# An antibody Fv against a helix-turn-helix protein

Target, a helix-turn-helix protein from Alysiella filiformis, possibly just one domain: MLKSHEIIKNLRLEKNWSQKDVAEKLNISVNGYSKMERGKSSINTERLNELAAIFDVSPHDLLPNDQNGNCLIIKGNNNNNQHSNFYHAPQDIVNEIEKLQLKIQYQEQLLQQQARELQNMQNLIDLLKQK

Starting antibody: VH: EVQLVESGGGLVQPGGSLRLSCAASGFTVSEYPVHWVRQAPGKGLEWVGWISVEDDVTDYADSVKGRFTISADTSKNTAYLQMNSLRAEDTAVYYCARLFPDKAYWGQGTLVTVSS VL: DIQMTQSPSSLSASVGDRVTITCRASQDIRKWLAWYQQKPGKAPKLLIYSATSLQSGVPSRFSGSGSGTDFTLTISSLQPEDFATYYCQQEYNRLYTFGQGTKVEIK

Co-folded model of the target and the binder:
């Protein structure tokens, strides 16, 4: 299981890029980027989008891929309550469903942020851990 | 200004050894990876390997793995290519480089000739 | 290991000609392809990065296109200083690989 900061580090190493190269693209200090890569600071949605663009990947590819084999975690909202269900499926279907769920989660966060800006309102997990 | 300057090339016998130097200025080798790329006479470019002091990683092309070692001396801001068990096919101009998609900095190259 | 295959190996052209060089990757490398120009005795010079982006200081007659596995470098009106060897290079992963090169010669 890889966390977002580990995924980002692996992508950078895969490209033979320095932390300073990525920090420059983000317009932040190398120390600030280094903390992010070590898990010492949080990575907000705006930063995830910037990193996804820099690495030419989907923002969903930077979210934790908490797959313990063929385990799905499906989250629902019902009157602002959250709950999770577990299912078993072939790995390629698990991967696709998890991608779609993360995309939906991201889109929901954007809508909530926009609603707040219009109304001055507010505010989800991940998930996932699988099994 | 970012500059890389290779040195240490020359004539060496097969089975011999040679160490190339890549002196960097305008950046530190502790913060940016340094690549080695070679070009045999009349042939194309071949990536040899790289070092990241920052991440404590080296990697090599299969053609040189086990024979070549890349290292760095951060106090001299210099990367090195140690070439052992040299073969005729290692004859090439050797470049060091700092590479990023929109930033490519190359040295002038140093010629290594492996011949009896 | 990603193989990069250039075509043609060489070509002859006159000043003012439109020149097209292709590069094919053995796998999907998305946009991560660079084009270099090299003149005899000189280090390679970056022309195009990320498949289509023109490097600062490179004349606009150079353009790149493509994504995935098939890429093209185009010189819209060849100039005397453009007679050189051109290489594509994948920048998709850390095991950088180059095409075999395309020599552009005066006709």
């Amino acid at each position: 299981m890889l966390k977002s900061h580990e995924i980002i580090k692996n992508l950078r190493l895969e490209k033979n890029w320095s932390q300073k190269d990525v920090a420059e693209k983000l317009n932040i200090s190398v120390n600030g980027y280094s903390k992010m890569e070590r898990g010492k600071s949080s990575i907000n949605t705006e930063r995830l989008n910037e990193l996804a663009a820099i690495f030419d990947v989907s923002p969903h590819d930077l979210l934790p891929n908490d797959q313990n084999g063929n385990c799905l975690i499906i989250k629902g909202n019902n009157n602002n309550n959250q709950h999770s269900n577990f299912y078993h499926a072939p790995q390629d279907i698990v991967n696709e469903i998890e991608k779609l769920q993360l995309k939906i989660q991201y889109q929901e966060q954007l809508l909530q942020q926009q609603a707040r800006e219009l109304q001055n309102m507010q505010n989800l997990i991940d998930l996932l851990k699988q099994k | 200004e970012v500059q890389l300057v290779e040195s240490g090339g020359g004539l060496v016998q097969p089975g011999g050894s040679l160490r190339l130097s890549c002196a960097a200025s305008g950046f530190t080798v502790s913060e940016y990876p340094v690549h080695w790329v070679r070009q045999a006479p009349g042939k194309g470019l071949e990536w040899v390997g790289w070092i990241s002091v920052e991440d404590d990683v080296t990697d090599y092309a299969d053609s040189v793995k086990g024979r070549f070692t890349i290292s760095a001396d951060t106090s001299k801001n210099t990367a090195y290519l140690q070439m052992n068990s040299l073969r005729a096919e290692d004859t090439a101009v050797y470049y060091c480089a700092r590479l990023f998609p929109d930033k490519a900095y190359w040295g002038q190259g140093t010629l290594v000739t492996v011949s009896s | 290991d990603i193989q990069m295959t250039q075509s043609p190996s060489s070509l002859s052209a006159s000043v003012g000609d439109r020149v097209t060089i292709t590069c094919r990757a053995s796998q999907d490398i998305r946009k991560w392809l660079a084009w270099y120009q090299q003149k005899p005795g000189k280090a390679p010079k970056l022309l195009i990065y990320s498949a289509t982006s023109l490097q600062s200081g490179v004349p606009s007659r150079f353009s790149g296109s493509g994504s995935g596995t098939d890429f093209t470098l185009t010189i819209s009106s060849l100039q005397p200083e453009d007679f050189a060897t051109y290489y594509c290079q994948q920048e998709y992963n850390r095991l950088y690989t180059f095409g075999q090169g395309t020599k552009v010669e005066i006709k």

The site centres on the target's Asn16–Ser18 loop and the helices flanking it, from Arg12 to Lys25, plus nearby Phe55 and Asp56. Antibody residues carry H: (heavy) or L: (light) and are numbered sequentially along each chain; target residues have no prefix.

All structures and shifts in binding here are computed, and none is confirmed by measurement. Each design is built on, and compared with, the best so far: the incumbent.

## Around the Asn16–Ser18 loop

Q: H:Tyr32 lies against Ser18, Lys20 and Asp21, and H:Pro101 against Trp17. Is a design with H:Y32I and H:P101F predicted to bind more strongly or more weakly?

A: Far more weakly, and it cannot be placed reliably on the target. Isoleucine may cover this polar patch poorly, or phenylalanine may crowd Trp17.

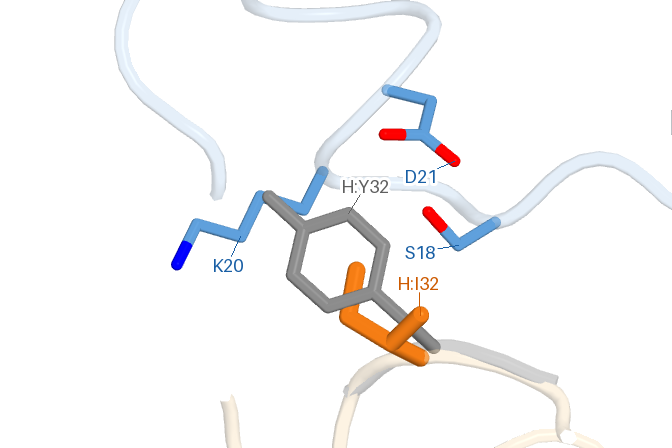
H:Y32I beside Ser18, Lys20 and Asp21, with the old side chain gray, the new one orange and target residues blue. Dashes in these pictures mark polar contacts in a single prediction; some don't hold up in repeat predictions, and the text doesn't count them.

Q: H:Pro33 rests on Ser18, while H:Val57 has no lasting contact. Are H:P33N and H:V57I predicted to strengthen or weaken binding?

A: Neither; it stays about the same, and the incumbent remains. H:Asn33 hydrogen-bonds to the Asn16 backbone and H:Ile57 reaches Leu13, but these contacts bring no evident net gain.

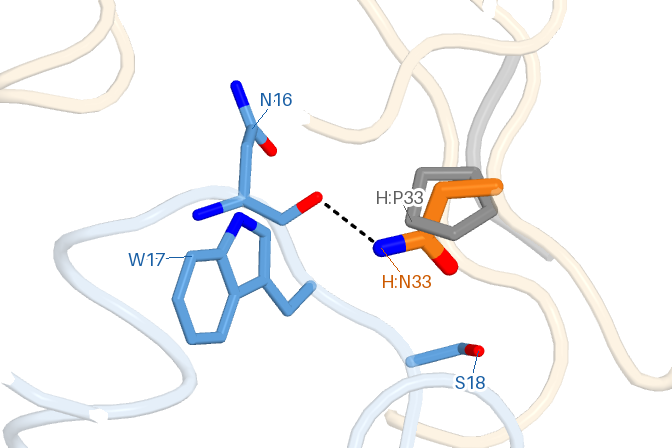
H:P33N with Asn16, Trp17 and Ser18.

Q: H:Pro33 touches Ser18, H:Asp55 pairs with Arg12, L:Arg30 bonds to the Asp56 backbone, and L:Arg94 to the Glu14–Asn16 stretch. Which way does predicted affinity move with H:P33L, H:D55G, L:R30I and L:R94F?

A: Sharply downward, with no dependable pose. Removing three charges from a polar interface is a plausible cause, though no single change can be blamed.

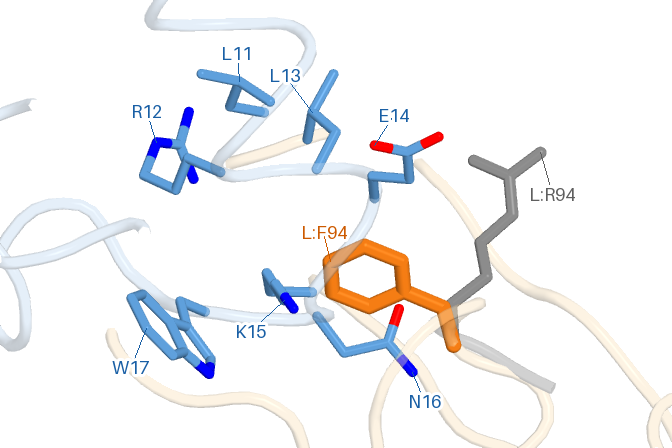
L:R94F, laid onto the incumbent's pose, with Leu11 through Trp17.

Q: H:Pro33 contacts Ser18, L:Glu91 grazes Lys15, and H:Thr28 and L:Ala51 make no steady contact. Do H:T28S, H:P33N, L:A51G and L:E91D give a stronger or weaker predicted binder?

A: Stronger, and all four carry forward. H:Asn33 bonds to the backbone of both Asn16 and Trp17, which proline cannot do, and the H:Glu31 backbone gains a bond to Ser18. Since H:P33N also appeared in a neutral design, the credit stays with the combination.

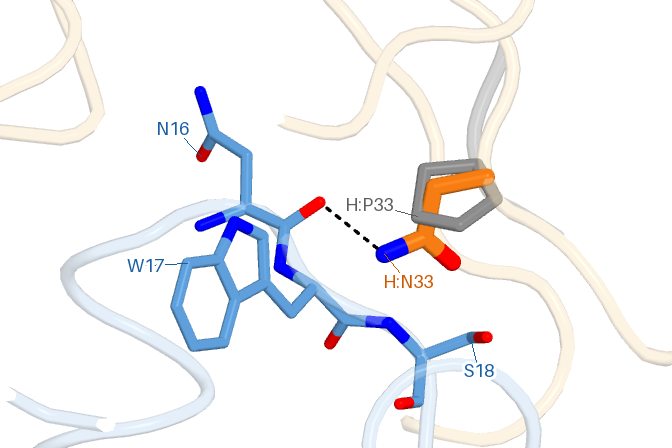
H:P33N with Asn16, Trp17 and Ser18.

## The Trp17 face and the space beside Asn16

Q: H:Phe100 covers Trp17, Asp21 and Lys25, and the L:Tyr92 backbone bonds to Lys15. Should H:F100M and L:Y92F strengthen or weaken modelled binding?

A: They weaken it greatly. The pose shifts, H:Met100 misses Lys25, and L:Arg30 loses a salt bridge to Asp56. L:Phe92 keeps its backbone bond, so suspicion falls on replacing the broad ring at H:100 with a flexible chain.

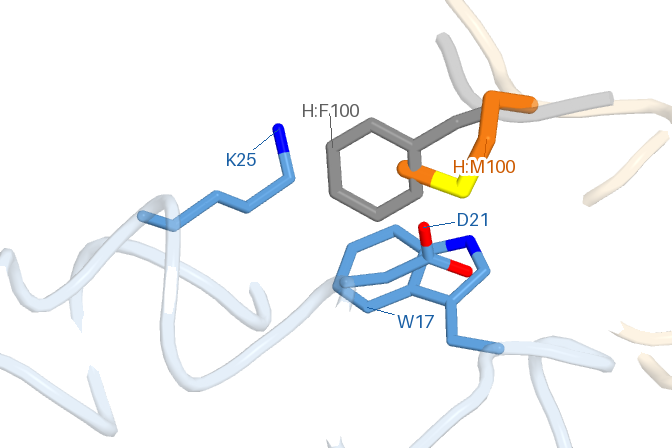
H:F100M with Trp17, Asp21 and Lys25.

Q: H:His35 sits against Asn16. Where does H:H35G take the predicted affinity?

A: Upward, making a new incumbent. Glycine has no steady contact, but H:Asn33 gains another bond to Asn16 and L:Arg94 settles against that residue. Although H:Asn33 lets go of Trp17 and Ser18, and H:Trp50 loses a bond to Asn16, the extra room seems to seat the loop better.

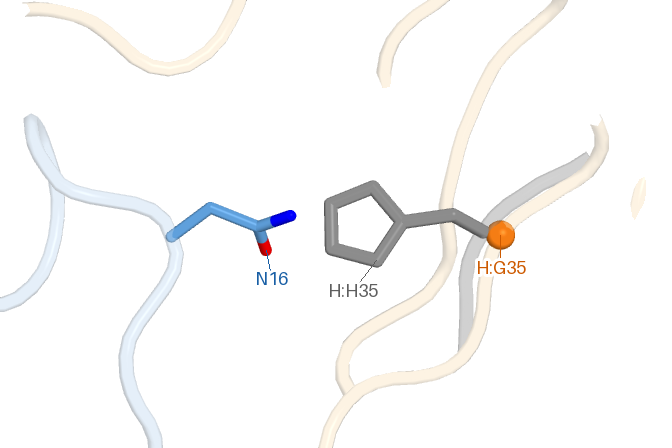
H:H35G next to Asn16.

## The light chain at Lys15 and Asp56

Q: L:Lys31 leans on Asp56, and L:Tyr96 bonds to Asn16 and the Lys15 backbone. Is the design with L:K31D and L:Y96K expected to bind more tightly or more loosely?

A: Much more loosely. The pose moves, L:Asp31 loses touch with Asp56, and L:Lys96 keeps only the Lys15 bond. Repulsion between the aspartates and the lost hold on Asn16 could both contribute.

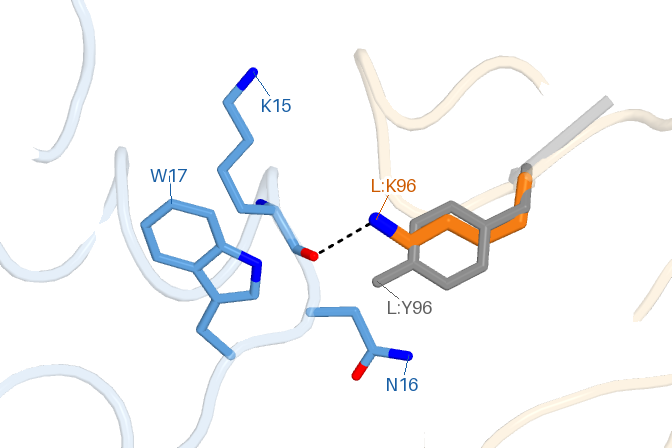
L:Y96K with Lys15, Asn16 and Trp17.

Q: The L:Tyr92 backbone bonds to Lys15, and L:Asn93 touches Glu14. Are L:Y92P and L:N93Y predicted to help or hurt binding?

A: They hurt it. L:Tyr93 still meets Glu14, but L:Pro92 loses the Lys15 bond and L:Arg94 slips off Asn16. The L:Asp91 backbone picks up Lys15, apparently without making up for a loop that proline may distort.

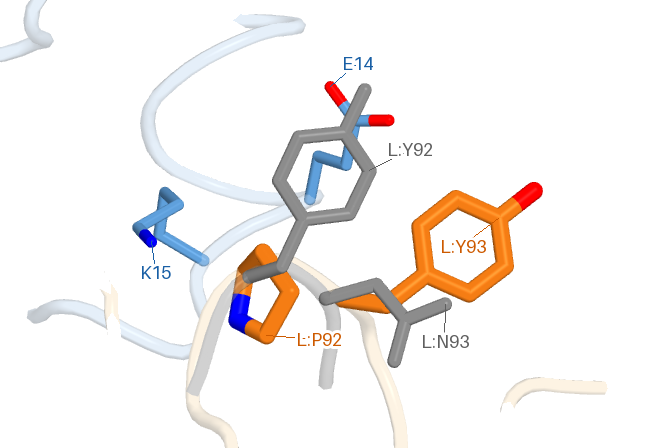
L:Y92P and L:N93Y with Glu14 and Lys15.

Q: L:Arg30 hydrogen-bonds to the Asp56 backbone. Which way does computed affinity go with L:R30Q?

A: Downward. Glutamine preserves that bond, though L:Arg94 no longer rests on Asn16. A positive charge near Asp56 probably offers something a neutral amide cannot.

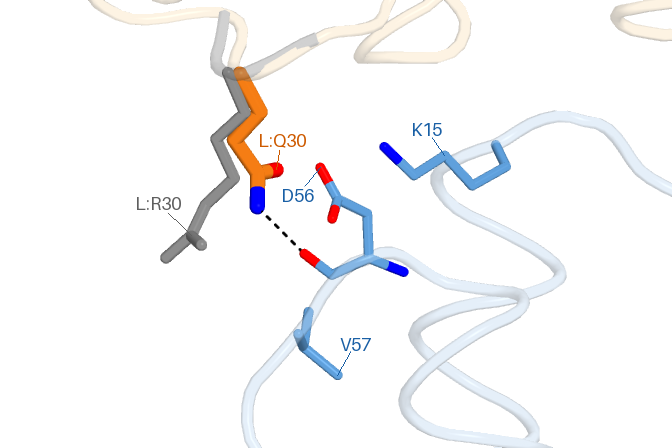
L:R30Q with Lys15, Asp56 and Val57.

## Across both chains

Q: H:Glu31 pairs with Lys20, H:Glu54 contacts Ser18 and Gln19, L:Arg94 meets Glu14 and Asn16, and L:Tyr96 holds Lys15 and Asn16. Do H:E31S, H:E54K, L:R94E and L:Y96H make a stronger or weaker predicted binder?

A: A far weaker one, whose placement is uncertain. The charge reversals may put lysine near Arg12 and glutamate near Glu14, both unfavorable pairings.

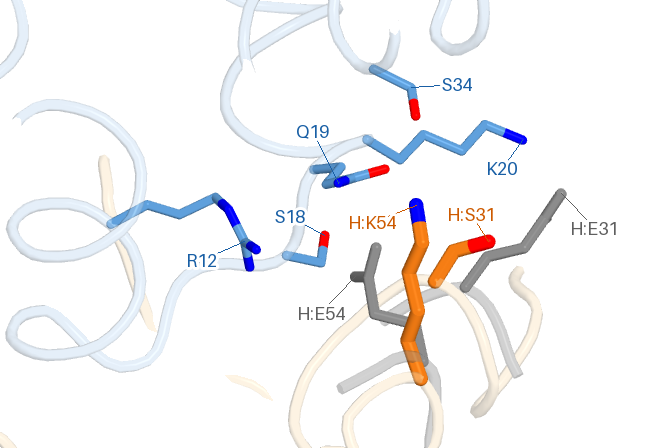
H:E54K and H:E31S, laid onto the incumbent's pose, with Arg12, Ser18, Gln19 and Lys20.

Q: H:Lys103 pairs with Glu24, and L:Trp32 spans Lys15, Trp17, Phe55 and Asp56. L:Tyr92 and L:Arg94 make backbone bonds to Lys15 and Glu14, respectively. Are H:K103Y, L:W32E, L:Y92E and L:R94H predicted to strengthen or weaken binding?

A: They weaken it severely, and no convincing complex emerges. Swapping tryptophan for an acid beside two aromatic rings and Asp56 looks costly, but the four changes cannot be separated.

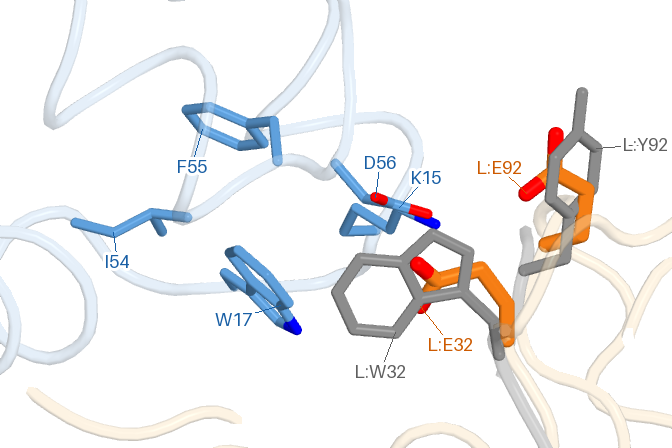
L:W32E and L:Y92E, laid onto the incumbent's pose, with Lys15, Trp17, Phe55 and Asp56.

Q: H:Trp50 lies on Asn16, and L:Tyr92 holds Lys15 through its backbone. How does predicted affinity move with H:W50G and L:Y92F?

A: Upward, and both join the incumbent. H:Gly50 makes no steady contact, L:Phe92 keeps the backbone bond, and L:Arg94 gains bonds to Asn16 and the Leu13 backbone. Removing the tryptophan may make room for that arginine, though neither change is tested alone. This also points to H:F100M as the trouble in the earlier L:Y92F design.

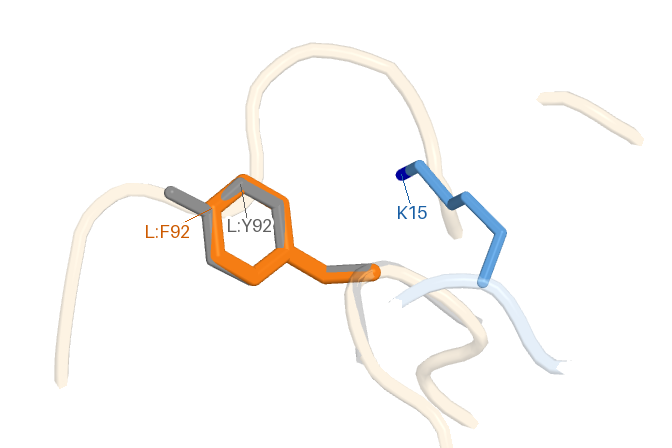
L:Y92F beside Lys15.

## The heavy chain along the Lys20 helix

Q: H:Glu31 pairs with Lys20 and bonds through its backbone to Ser18, while H:Leu99 only brushes Asn16. Is the design with H:E31T and H:L99G a stronger or weaker binder in the model?

A: Much weaker, with no trustworthy pose. Threonine cannot form the salt bridge, and glycine may loosen the loop carrying H:Phe100.

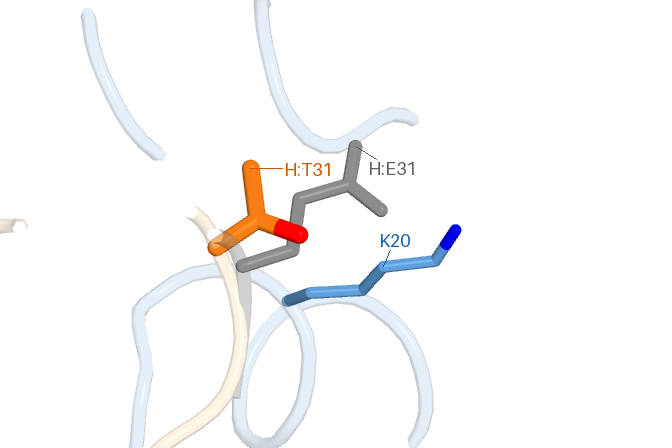
H:E31T beside Lys20.

Q: H:Glu31 pairs with Lys20 and H:Glu54 with Arg12; H:Phe100 covers Trp17, Asp21 and Lys25; L:Thr52 has no steady partner. Should H:E31D, H:E54Q, H:F100S and L:T52S strengthen or weaken predicted binding?

A: They weaken it. H:Asp31 keeps the old contacts, but H:Gln54 loses the Arg12 salt bridge and H:Ser100 merely skims Asp21. L:Tyr96 also drops its Lys15 bond. The missing charge and ring are the likeliest causes.

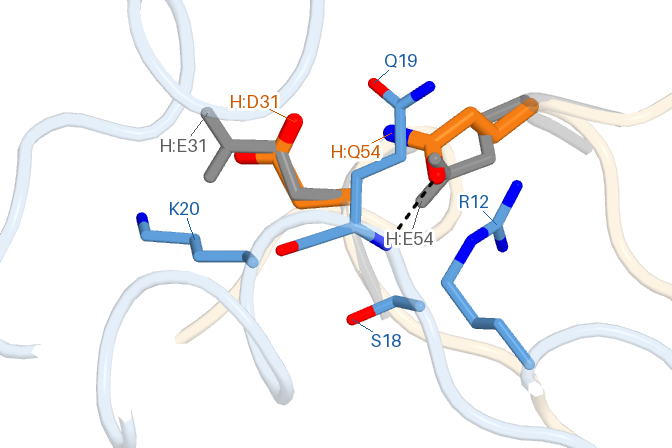
H:E54Q and H:E31D with Arg12, Ser18, Gln19 and Lys20.

Q: H:Tyr32 lies along Lys20 and Asp21 and bonds to Glu24, while L:Lys31 touches Asp56. Which way does expected affinity move with H:Y32K and L:K31L?

A: Downward, even though H:Lys32 forms salt bridges with Asp21 and Glu24 and L:Leu31 still touches Asp56. The new ion pairs may not repay the loss of the ring or of the positive charge near Asp56.

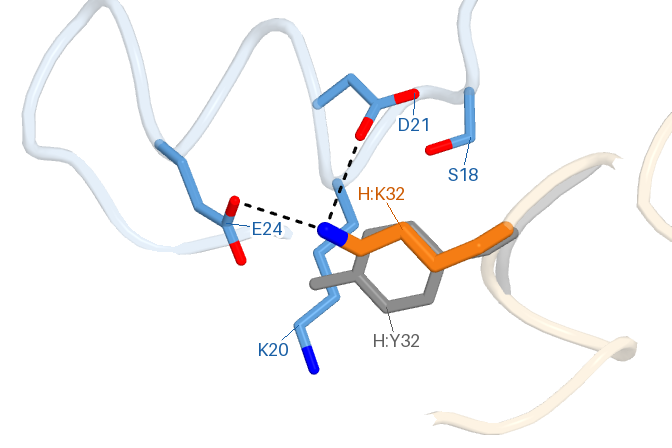
H:Y32K with Ser18, Lys20, Asp21 and Glu24.

## What the target wants

The best design carries H:T28S, H:P33N, H:H35G, H:W50G, L:A51G, L:E91D and L:Y92F. It has a confidently modelled interface and is predicted to bind far better than the start.

Its sequence: VH: EVQLVESGGGLVQPGGSLRLSCAASGFSVSEYNVGWVRQAPGKGLEWVGGISVEDDVTDYADSVKGRFTISADTSKNTAYLQMNSLRAEDTAVYYCARLFPDKAYWGQGTLVTVSS VL: DIQMTQSPSSLSASVGDRVTITCRASQDIRKWLAWYQQKPGKAPKLLIYSGTSLQSGVPSRFSGSGSGTDFTLTISSLQPEDFATYYCQQDFNRLYTFGQGTKVEIK

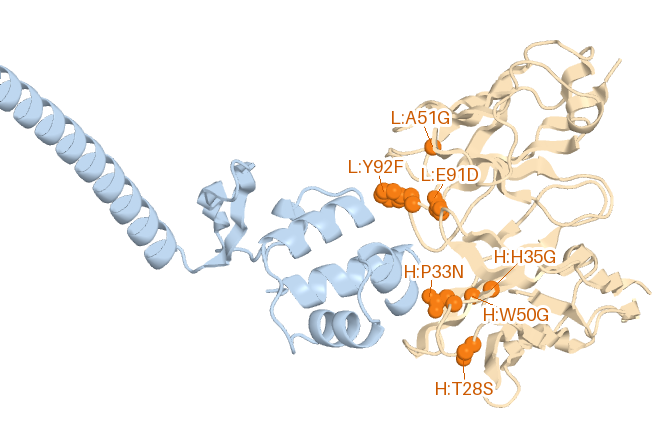
The final complex, with the target pale blue, the antibody pale orange and side chains that differ from the start as orange spheres.

The predictions favor room and hydrogen bonds around Asn16: glycine at H:35 and probably H:50, with H:Asn33, L:Arg94 and L:Tyr96 as polar partners. They favor rings at H:100 and L:32 against Trp17, and tyrosine at H:32 along the helix. L:92 binds Lys15 through its backbone and accepts tyrosine or phenylalanine.

Matching charges surround this core: acids at H:31 for Lys20, H:54 and H:55 for Arg12, and H:102 for Lys25; bases at H:103 for Glu24, and L:30 and L:31 near Asp56.

The predictions discourage removing or reversing these charges, replacing the rings at H:32, H:100 or L:32, and putting proline at L:92. Only H:H35G and L:R30Q are tested singly, so the other preferences are inferred from grouped changes and modelled contacts.